The starting design is a nanobody modelled against the HigA-family addiction module antidote protein of Rubritalea profundi.

Target sequence: MSNTQQNKMKTIPRINPAVQLLKDELKHRIISQTKLAAECSVSKGMISDIVHDRKRISVEMALKLEAFLGIRANIWLEAQLNYEIHQARQCLKSA

Starting nanobody sequence: QVQLVESGGGSVQAGGSLRLSCAASGNTNIIMAFGWFRQAPGKEREGVAALGRRDGKTYYADSVKGRFTVSLDNAKNTVYLQMNSLKPEDTALYYCAAGWRPVGDFAYQKYFMNYWGQGTQVTVSA

The predicted pose of the binder on its target:
Amino acid sequence: MSNTQQNKMKTIPRINPAVQLLKDELKHRIISQTKLAAECSVSKGMISDIVHDRKRISVEMALKLEAFLGIRANIWLEAQLNYEIHQARQCLKSA
Amino acid sequence: QVQLVESGGGSVQAGGSLRLSCAASGNTNIIMAFGWFRQAPGKEREGVAALGRRDGKTYYADSVKGRFTVSLDNAKNTVYLQMNSLKPEDTALYYCAAGWRPVGDFAYQKYFMNYWGQGTQVTVSA
Repeated sequence: MSNTQQNKMKTIPRINPAVQLLKDELKHRIISQTKLAAECSVSKGMISDIVHDRKRISVEMALKLEAFLGIRANIWLEAQLNYEIHQARQCLKSA
Repeated sequence: QVQLVESGGGSVQAGGSLRLSCAASGNTNIIMAFGWFRQAPGKEREGVAALGRRDGKTYYADSVKGRFTVSLDNAKNTVYLQMNSLKPEDTALYYCAAGWRPVGDFAYQKYFMNYWGQGTQVTVSA
């Protein structure tokens, strides 16, 4: 009886939306990951980890993104939190 | 779990009208925001309209203000998008979306939507 359906909304990516926002903004503004890392005073490796959804965005990182991109830290953190709660609720719905 | 099913898409000549519907089913009590988004080929998905369930407040992209109207029928759990004075630029795949948070900043609303429909095509010919 377990859950075998994984194919809701296949046409829309299901990654951390704060990461998707970052990717969209970098593309829109034509900003490389190297430039982002420099402007935020973090390693390129950290930016790569975030962009590839291997590392969540911390409060400190959200403030750096706000300073450089002009998008309030709350937007980054709340989009991420909303997603994390959604994912957690899916795990708590047992068969 | 919430399911969203869009309908009402189709082809129409410029200046025409269409009405999209989005029926929500499942655990709909947790939904606090509805929205319509669209994506044209080669473009990013963009917000078209949103509606806050609790306060009834509506939001629109500048490109559709005065031509499109979003509304909600709570008894049917169905959100509508009335599209008037359609232009070729409105041609896109239209998605219904729902989230459990109220509408915050409309410019970023697409990043807060928890549930998405599969989309309905709208084609506007010159």

The nanobody meets a mostly helical surface, chiefly through its CDR3 loop. That loop touches a nonpolar patch around target Leu21, Ile71 and Ile75, and polar groups from target Asp24, Glu78, Asn82 and His86. Numbering runs sequentially along each chain, without an antibody scheme, and residues belong to the binder unless marked as the target's.

All structures and effects here come from a structural model, so they are plausible predictions that no measurement has verified. Each variant is built on and compared with the reference, the best design so far.

What happens with Trp100Glu and Phe112Tyr, both in CDR3?

Prediction: Computed binding goes down sharply, and no reliable pose emerges. In the reference, Trp100 hydrogen-bonds to target Asn82 and rests against target Ile85, His86 and Arg89, while Phe112 lies on target Ile75, Glu78 and Ala79. Losing the large indole could matter, as could forcing a hydroxyl into the phenylalanine's site.

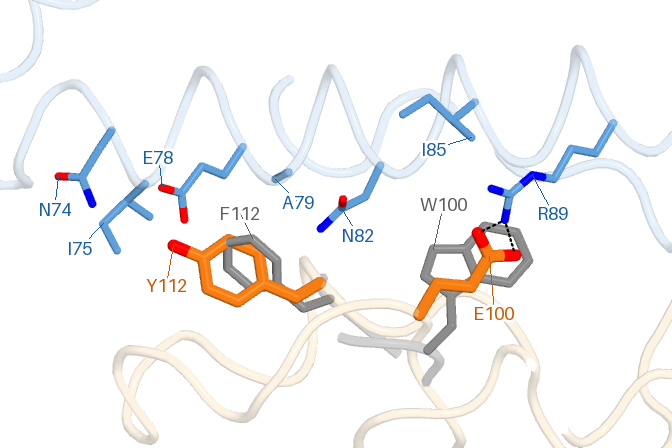
Phe112Tyr and Trp100Glu near target Ile75, Ala79, Asn82 and Arg89, with old side chains gray, new ones orange and target residues blue. Throughout, dashed lines are the polar contacts of just the one model drawn; only those that persist from model to model count as bonds in the text.

What does Tyr111Asn do in CDR3?

Prediction: This edit is computed to be strongly unfavorable. Tyr111 covers target Pro17, Gln20 and Leu21 and hydrogen-bonds to target Asp24. The model cannot place the variant with confidence, probably because asparagine has neither the ring's surface nor its reach.

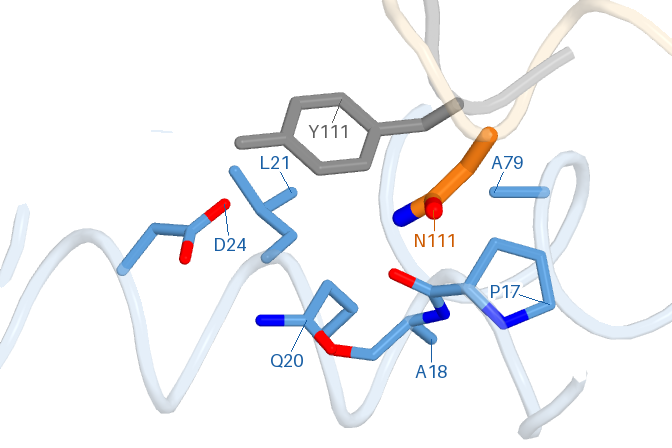
Tyr111Asn overlaid on the reference pose, beside target Pro17, Gln20, Leu21 and Asp24.

How do the CDR3 neighbors Lys110Arg and Tyr111His fare together?

Prediction: Computed binding falls a long way, leaving the pose uncertain. Arginine keeps the charge with which Lys110 forms a salt bridge to target Asp24, but changes its shape. Histidine is smaller and more polar than tyrosine and may cover target Leu21 poorly. Either edit could be responsible.

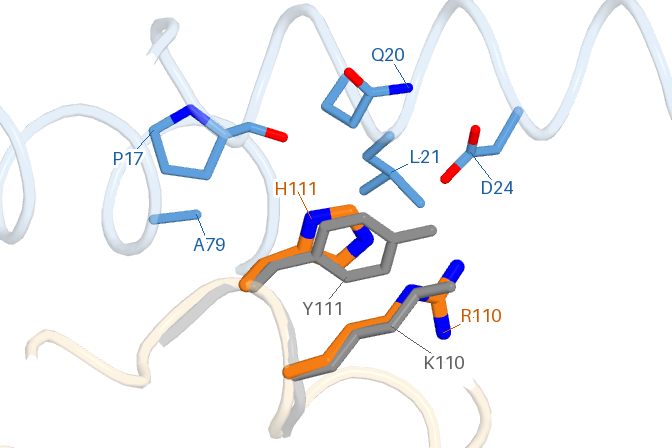
Tyr111His and Lys110Arg overlaid on the reference pose, near target Gln20, Leu21 and Asp24.

What comes of Tyr108His with Asn114His, also in CDR3?

Prediction: The pair is computed to be very unfavorable, with no dependable pose. Tyr108 lies against target Leu21, Ile71 and Ile75, a greasy surface that may suit a polar imidazole badly. Asn114 hydrogen-bonds to target Asn82 and touches target His86, an arrangement a ring could also upset.

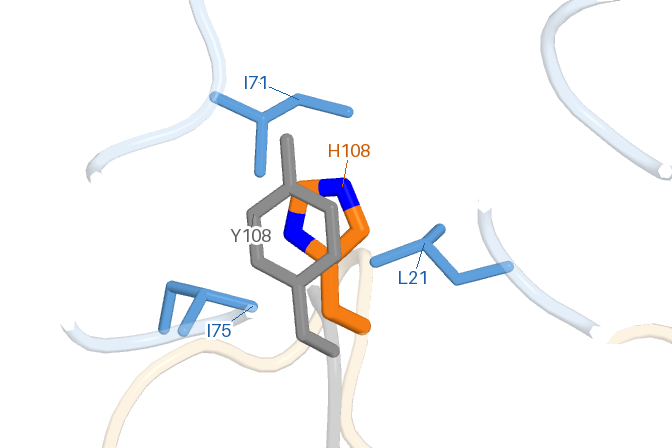
Tyr108His beside target Leu21, Ile71 and Ile75.

What if CDR3 takes Asp105Gln and Tyr111Val?

Prediction: Computed binding goes down steeply, and the variant finds no convincing placement. Asp105 only grazes target Arg72 and Ile75, so suspicion falls more on position 111, although the edits are not separated. Valine is nonpolar but short, and cannot hydrogen-bond to target Asp24 through its side chain.

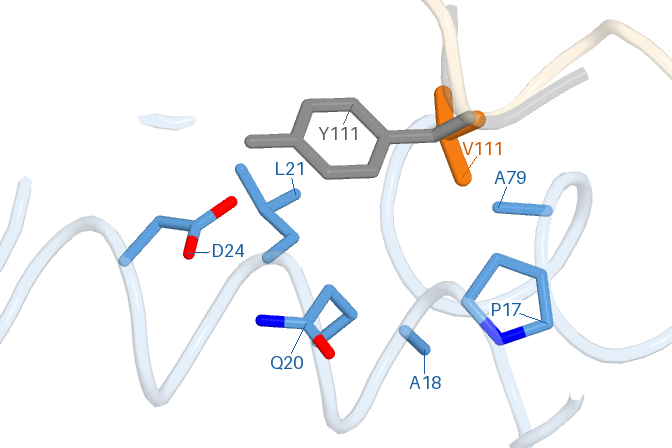
Tyr111Val overlaid on the reference pose, near target Pro17, Leu21 and Asp24.

How does the CDR3 pair Tyr108Leu and Asn114Gln compare?

Prediction: It is computed to be far less favorable, and its pose is unresolved. Leucine matches the nonpolar character of the target patch under Tyr108 but lacks the broad, flat ring. Glutamine lengthens the side chain at 114, which may carry its amide past target Asn82.

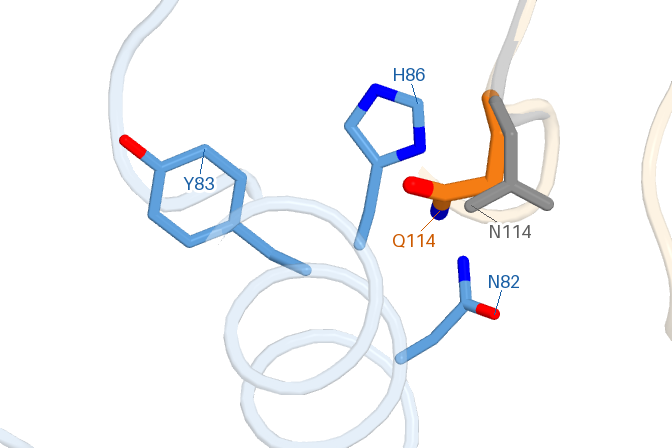
Asn114Gln overlaid on the reference pose, beside target Asn82, Tyr83 and His86.

What follows from Arg101Trp and Tyr111Phe in CDR3?

Prediction: Computed binding drops substantially. Phe111 still covers target Pro17, Gln20 and Leu21, but the hydrogen bond to target Asp24 disappears with the hydroxyl. Trp101 lies against target Leu81 and Asn82, giving up the arginine's salt bridge to target Glu78. The Phe112 backbone also loses its hydrogen bond to target Asn82. A new salt bridge between Asp105 and target Arg72 apparently cannot offset these polar losses.

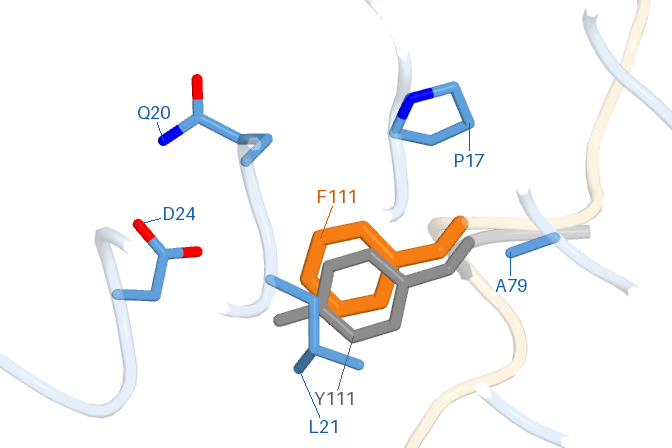
Tyr111Phe beside target Pro17, Gln20, Leu21 and Asp24.

What about Trp100Glu paired with Gly104Arg in CDR3?

Prediction: Computed binding goes up, and this variant becomes the reference. Glu100 trades the tryptophan's packing and bond to target Asn82 for a salt bridge with target Arg89 and a hydrogen bond to target His86. Arg104 brushes target Glu78, where glycine made no steady contact. Asp105 settles against target Ile75, while Asn114 loses its bond to target Asn82.

Matching charges plausibly help, though neither edit can claim the gain alone. Since Glu100 is tolerated here, Phe112Tyr becomes the likelier problem in the first variant.

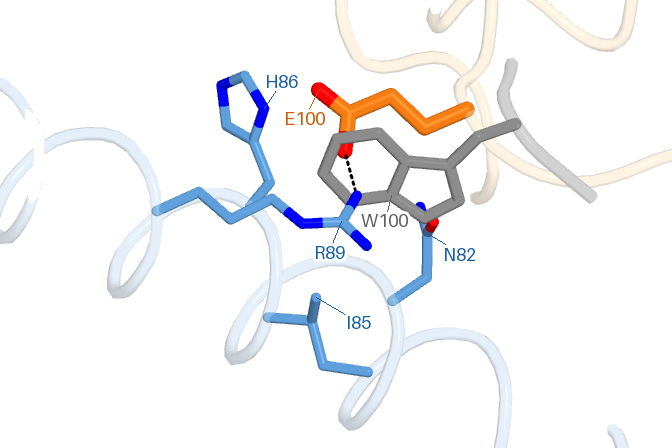
Trp100Glu beside target Asn82, Ile85, His86 and Arg89.

What do Asp105Arg and Tyr108Arg do in the same loop?

Prediction: Together they are computed to be highly unfavorable. Arg105 keeps the contact with target Ile75 but brings positive charge close to target Arg72. Arg108 touches target Leu21 and Ile71 yet loses target Ile75. Both repulsion and a charged group on a nonpolar patch could contribute.

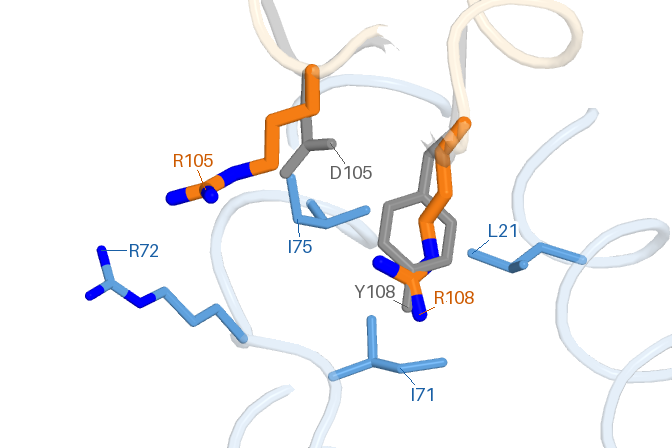
Tyr108Arg and Asp105Arg near target Leu21, Ile71, Arg72 and Ile75.

How does Ile30Leu in CDR1 combine with Arg101Ser in CDR3?

Prediction: Computed binding rises, and both edits pass into the reference. Leu30 rests on target Arg89, whereas isoleucine had no lasting contact. Arg101 had been hydrogen-bonding to the backbone of target Glu78 and leaning on target Asn82; serine instead hydrogen-bonds to that asparagine. Glu100 also gains packing against target His86. A small polar residue may fit this spot more neatly.

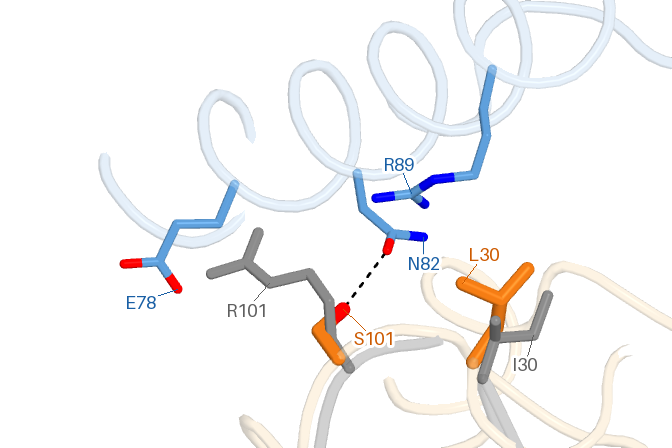
Arg101Ser and Ile30Leu near target Glu78, Asn82 and Arg89.

What is the effect of Asn27Trp in CDR1 with Tyr108Ile in CDR3?

Prediction: Computed binding goes down heavily, with no trustworthy pose. Asn27 only skims target Lys93, while Tyr108 spans the target's nonpolar patch. Branched isoleucine may be a poor substitute for that ring, although the bulky new tryptophan could also interfere.

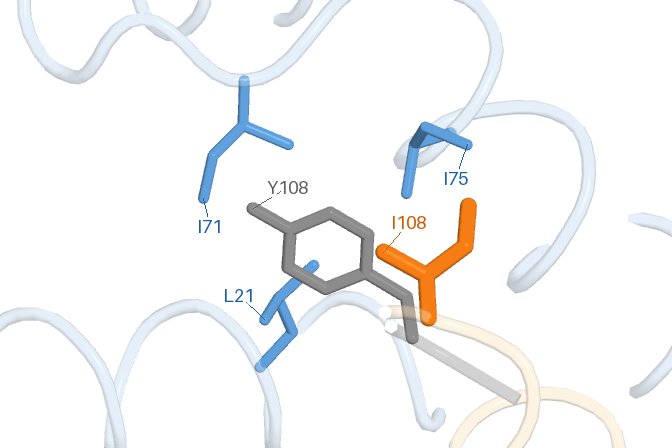
Tyr108Ile overlaid on the reference pose, beside target Leu21, Ile71 and Ile75.

What does Gln109Ala in CDR3 change?

Prediction: Computed binding is essentially unchanged, and the reference keeps Gln109. Neither side chain holds a steady contact with the target, so trimming it probably removes little of use.

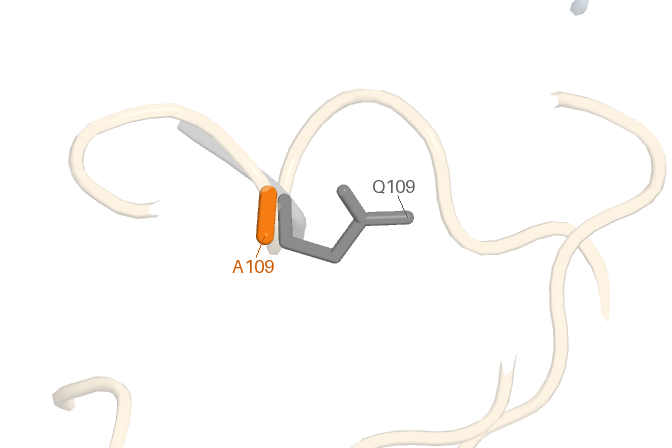
Gln109Ala, with no target residue close enough to be drawn.

And Ala107Arg, in the same loop?

Prediction: The edit is computed to be favorable and joins the reference. Neither alanine nor arginine touches the target consistently. The pose shifts and Asp105 loses its packing on target Ile75, but these contacts do not explain the gain.

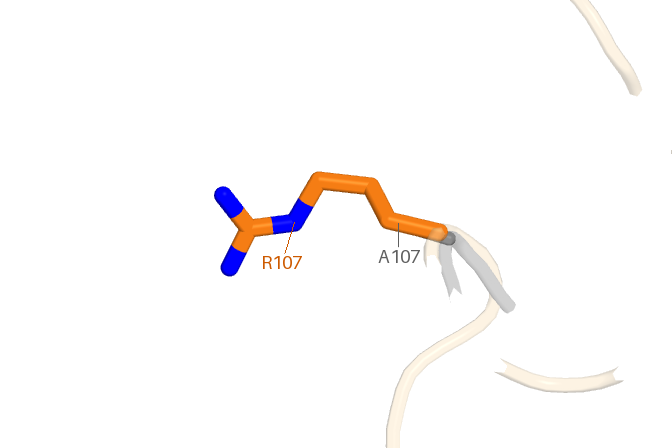
Ala107Arg, with no target residue close enough to be drawn.

What happens when CDR3 carries Glu100Gln and Tyr108Asn?

Prediction: Computed binding goes down markedly, and the model settles on no clear pose. Glutamine lacks the charge that pairs Glu100 with target Arg89. Asparagine puts a small polar group where Tyr108 covers target Leu21, Ile71 and Ile75. Both losses are plausible causes.

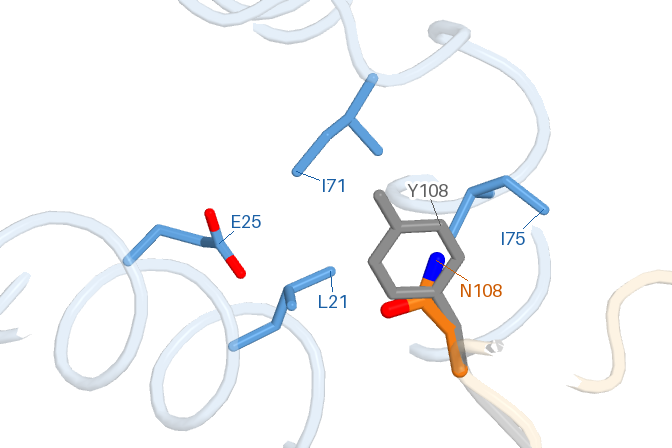
Tyr108Asn overlaid on the reference pose, near target Leu21, Glu25, Ile71 and Ile75.

What does Asn114Gln do by itself?

Prediction: This CDR3 edit is computed to be unfavorable. In the current reference, Asn114 again hydrogen-bonds to target Asn82. Glutamine keeps the packing on target His86 but loses that bond, and the Phe112 backbone also lets go of target Asn82. One extra methylene seems enough to disturb the local geometry.

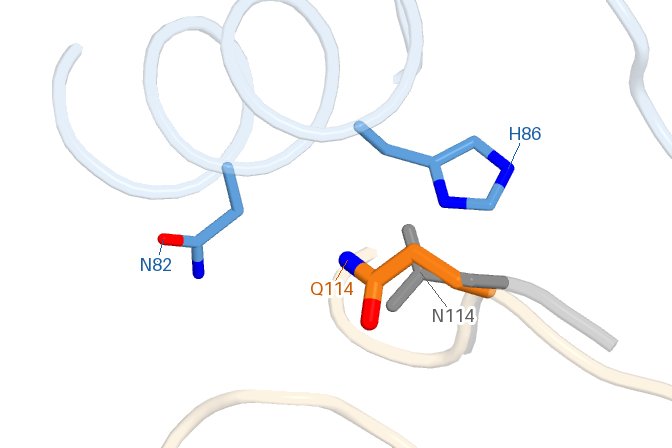
Asn114Gln beside target Asn82 and His86.

How does Leu30Ser in CDR1 fare?

Prediction: Computed binding stays about level, so Leu30 is retained. Serine makes only glancing contact with target Arg89, the pose shifts, and framework Gln1 loses its hydrogen bond to target Gln90. These contacts appear dispensable, hinting that Arg101Ser mattered more than Ile30Leu in their shared gain.

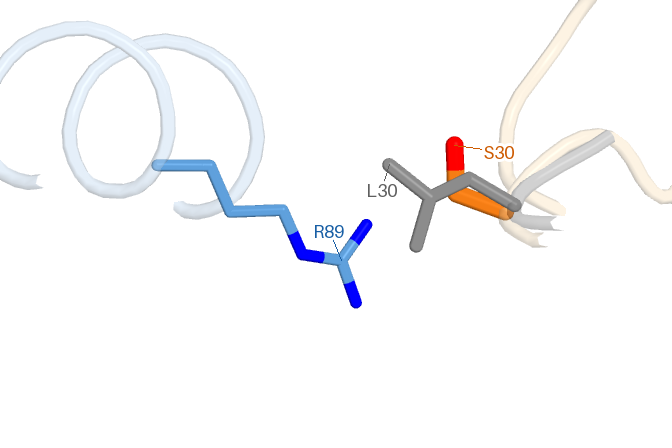
Leu30Ser beside target Arg89.

The best design overall carries Ile30Leu, Trp100Glu, Arg101Ser, Gly104Arg and Ala107Arg. Its computed binding is far above the starting design's, and its interface is modelled with confidence.

Final nanobody sequence: QVQLVESGGGSVQAGGSLRLSCAASGNTNLIMAFGWFRQAPGKEREGVAALGRRDGKTYYADSVKGRFTVSLDNAKNTVYLQMNSLKPEDTALYYCAAGESPVRDFRYQKYFMNYWGQGTQVTVSA

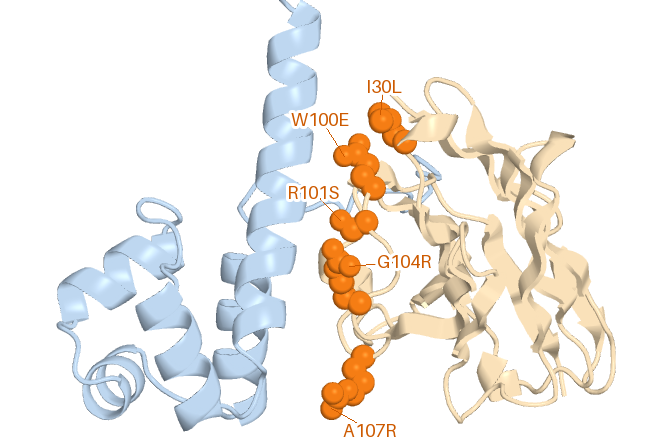
The final complex, with the target pale blue, the binder pale orange and side chains that differ from the start as orange spheres.

What does this target want from a binder?

The predictions favor aromatic CDR3 side chains over its nonpolar surface: Tyr108 on target Leu21, Ile71 and Ile75, Phe112 on target Ile75 and Ala79, and Tyr111 on target Leu21 with a hydrogen bond to target Asp24. Every variant that alters one of these has much lower computed binding, though only Tyr111Asn is tested alone.

Around target Asn82, they favor short polar side chains, Ser101 and Asn114, alongside a hydrogen bond from the Phe112 backbone. Nearby they favor complementary charges: Glu100 pairs with target Arg89, and in the final design Arg104 forms a salt bridge with target Glu78. Arg107 is favored for no evident reason, while positions 30 and 109 look tolerant.

The predictions argue against shrinking the aromatic rings or changing their hydroxyls, against lengthening Asn114 and, more tentatively, against placing positive charge near target Arg72 or on the nonpolar patch.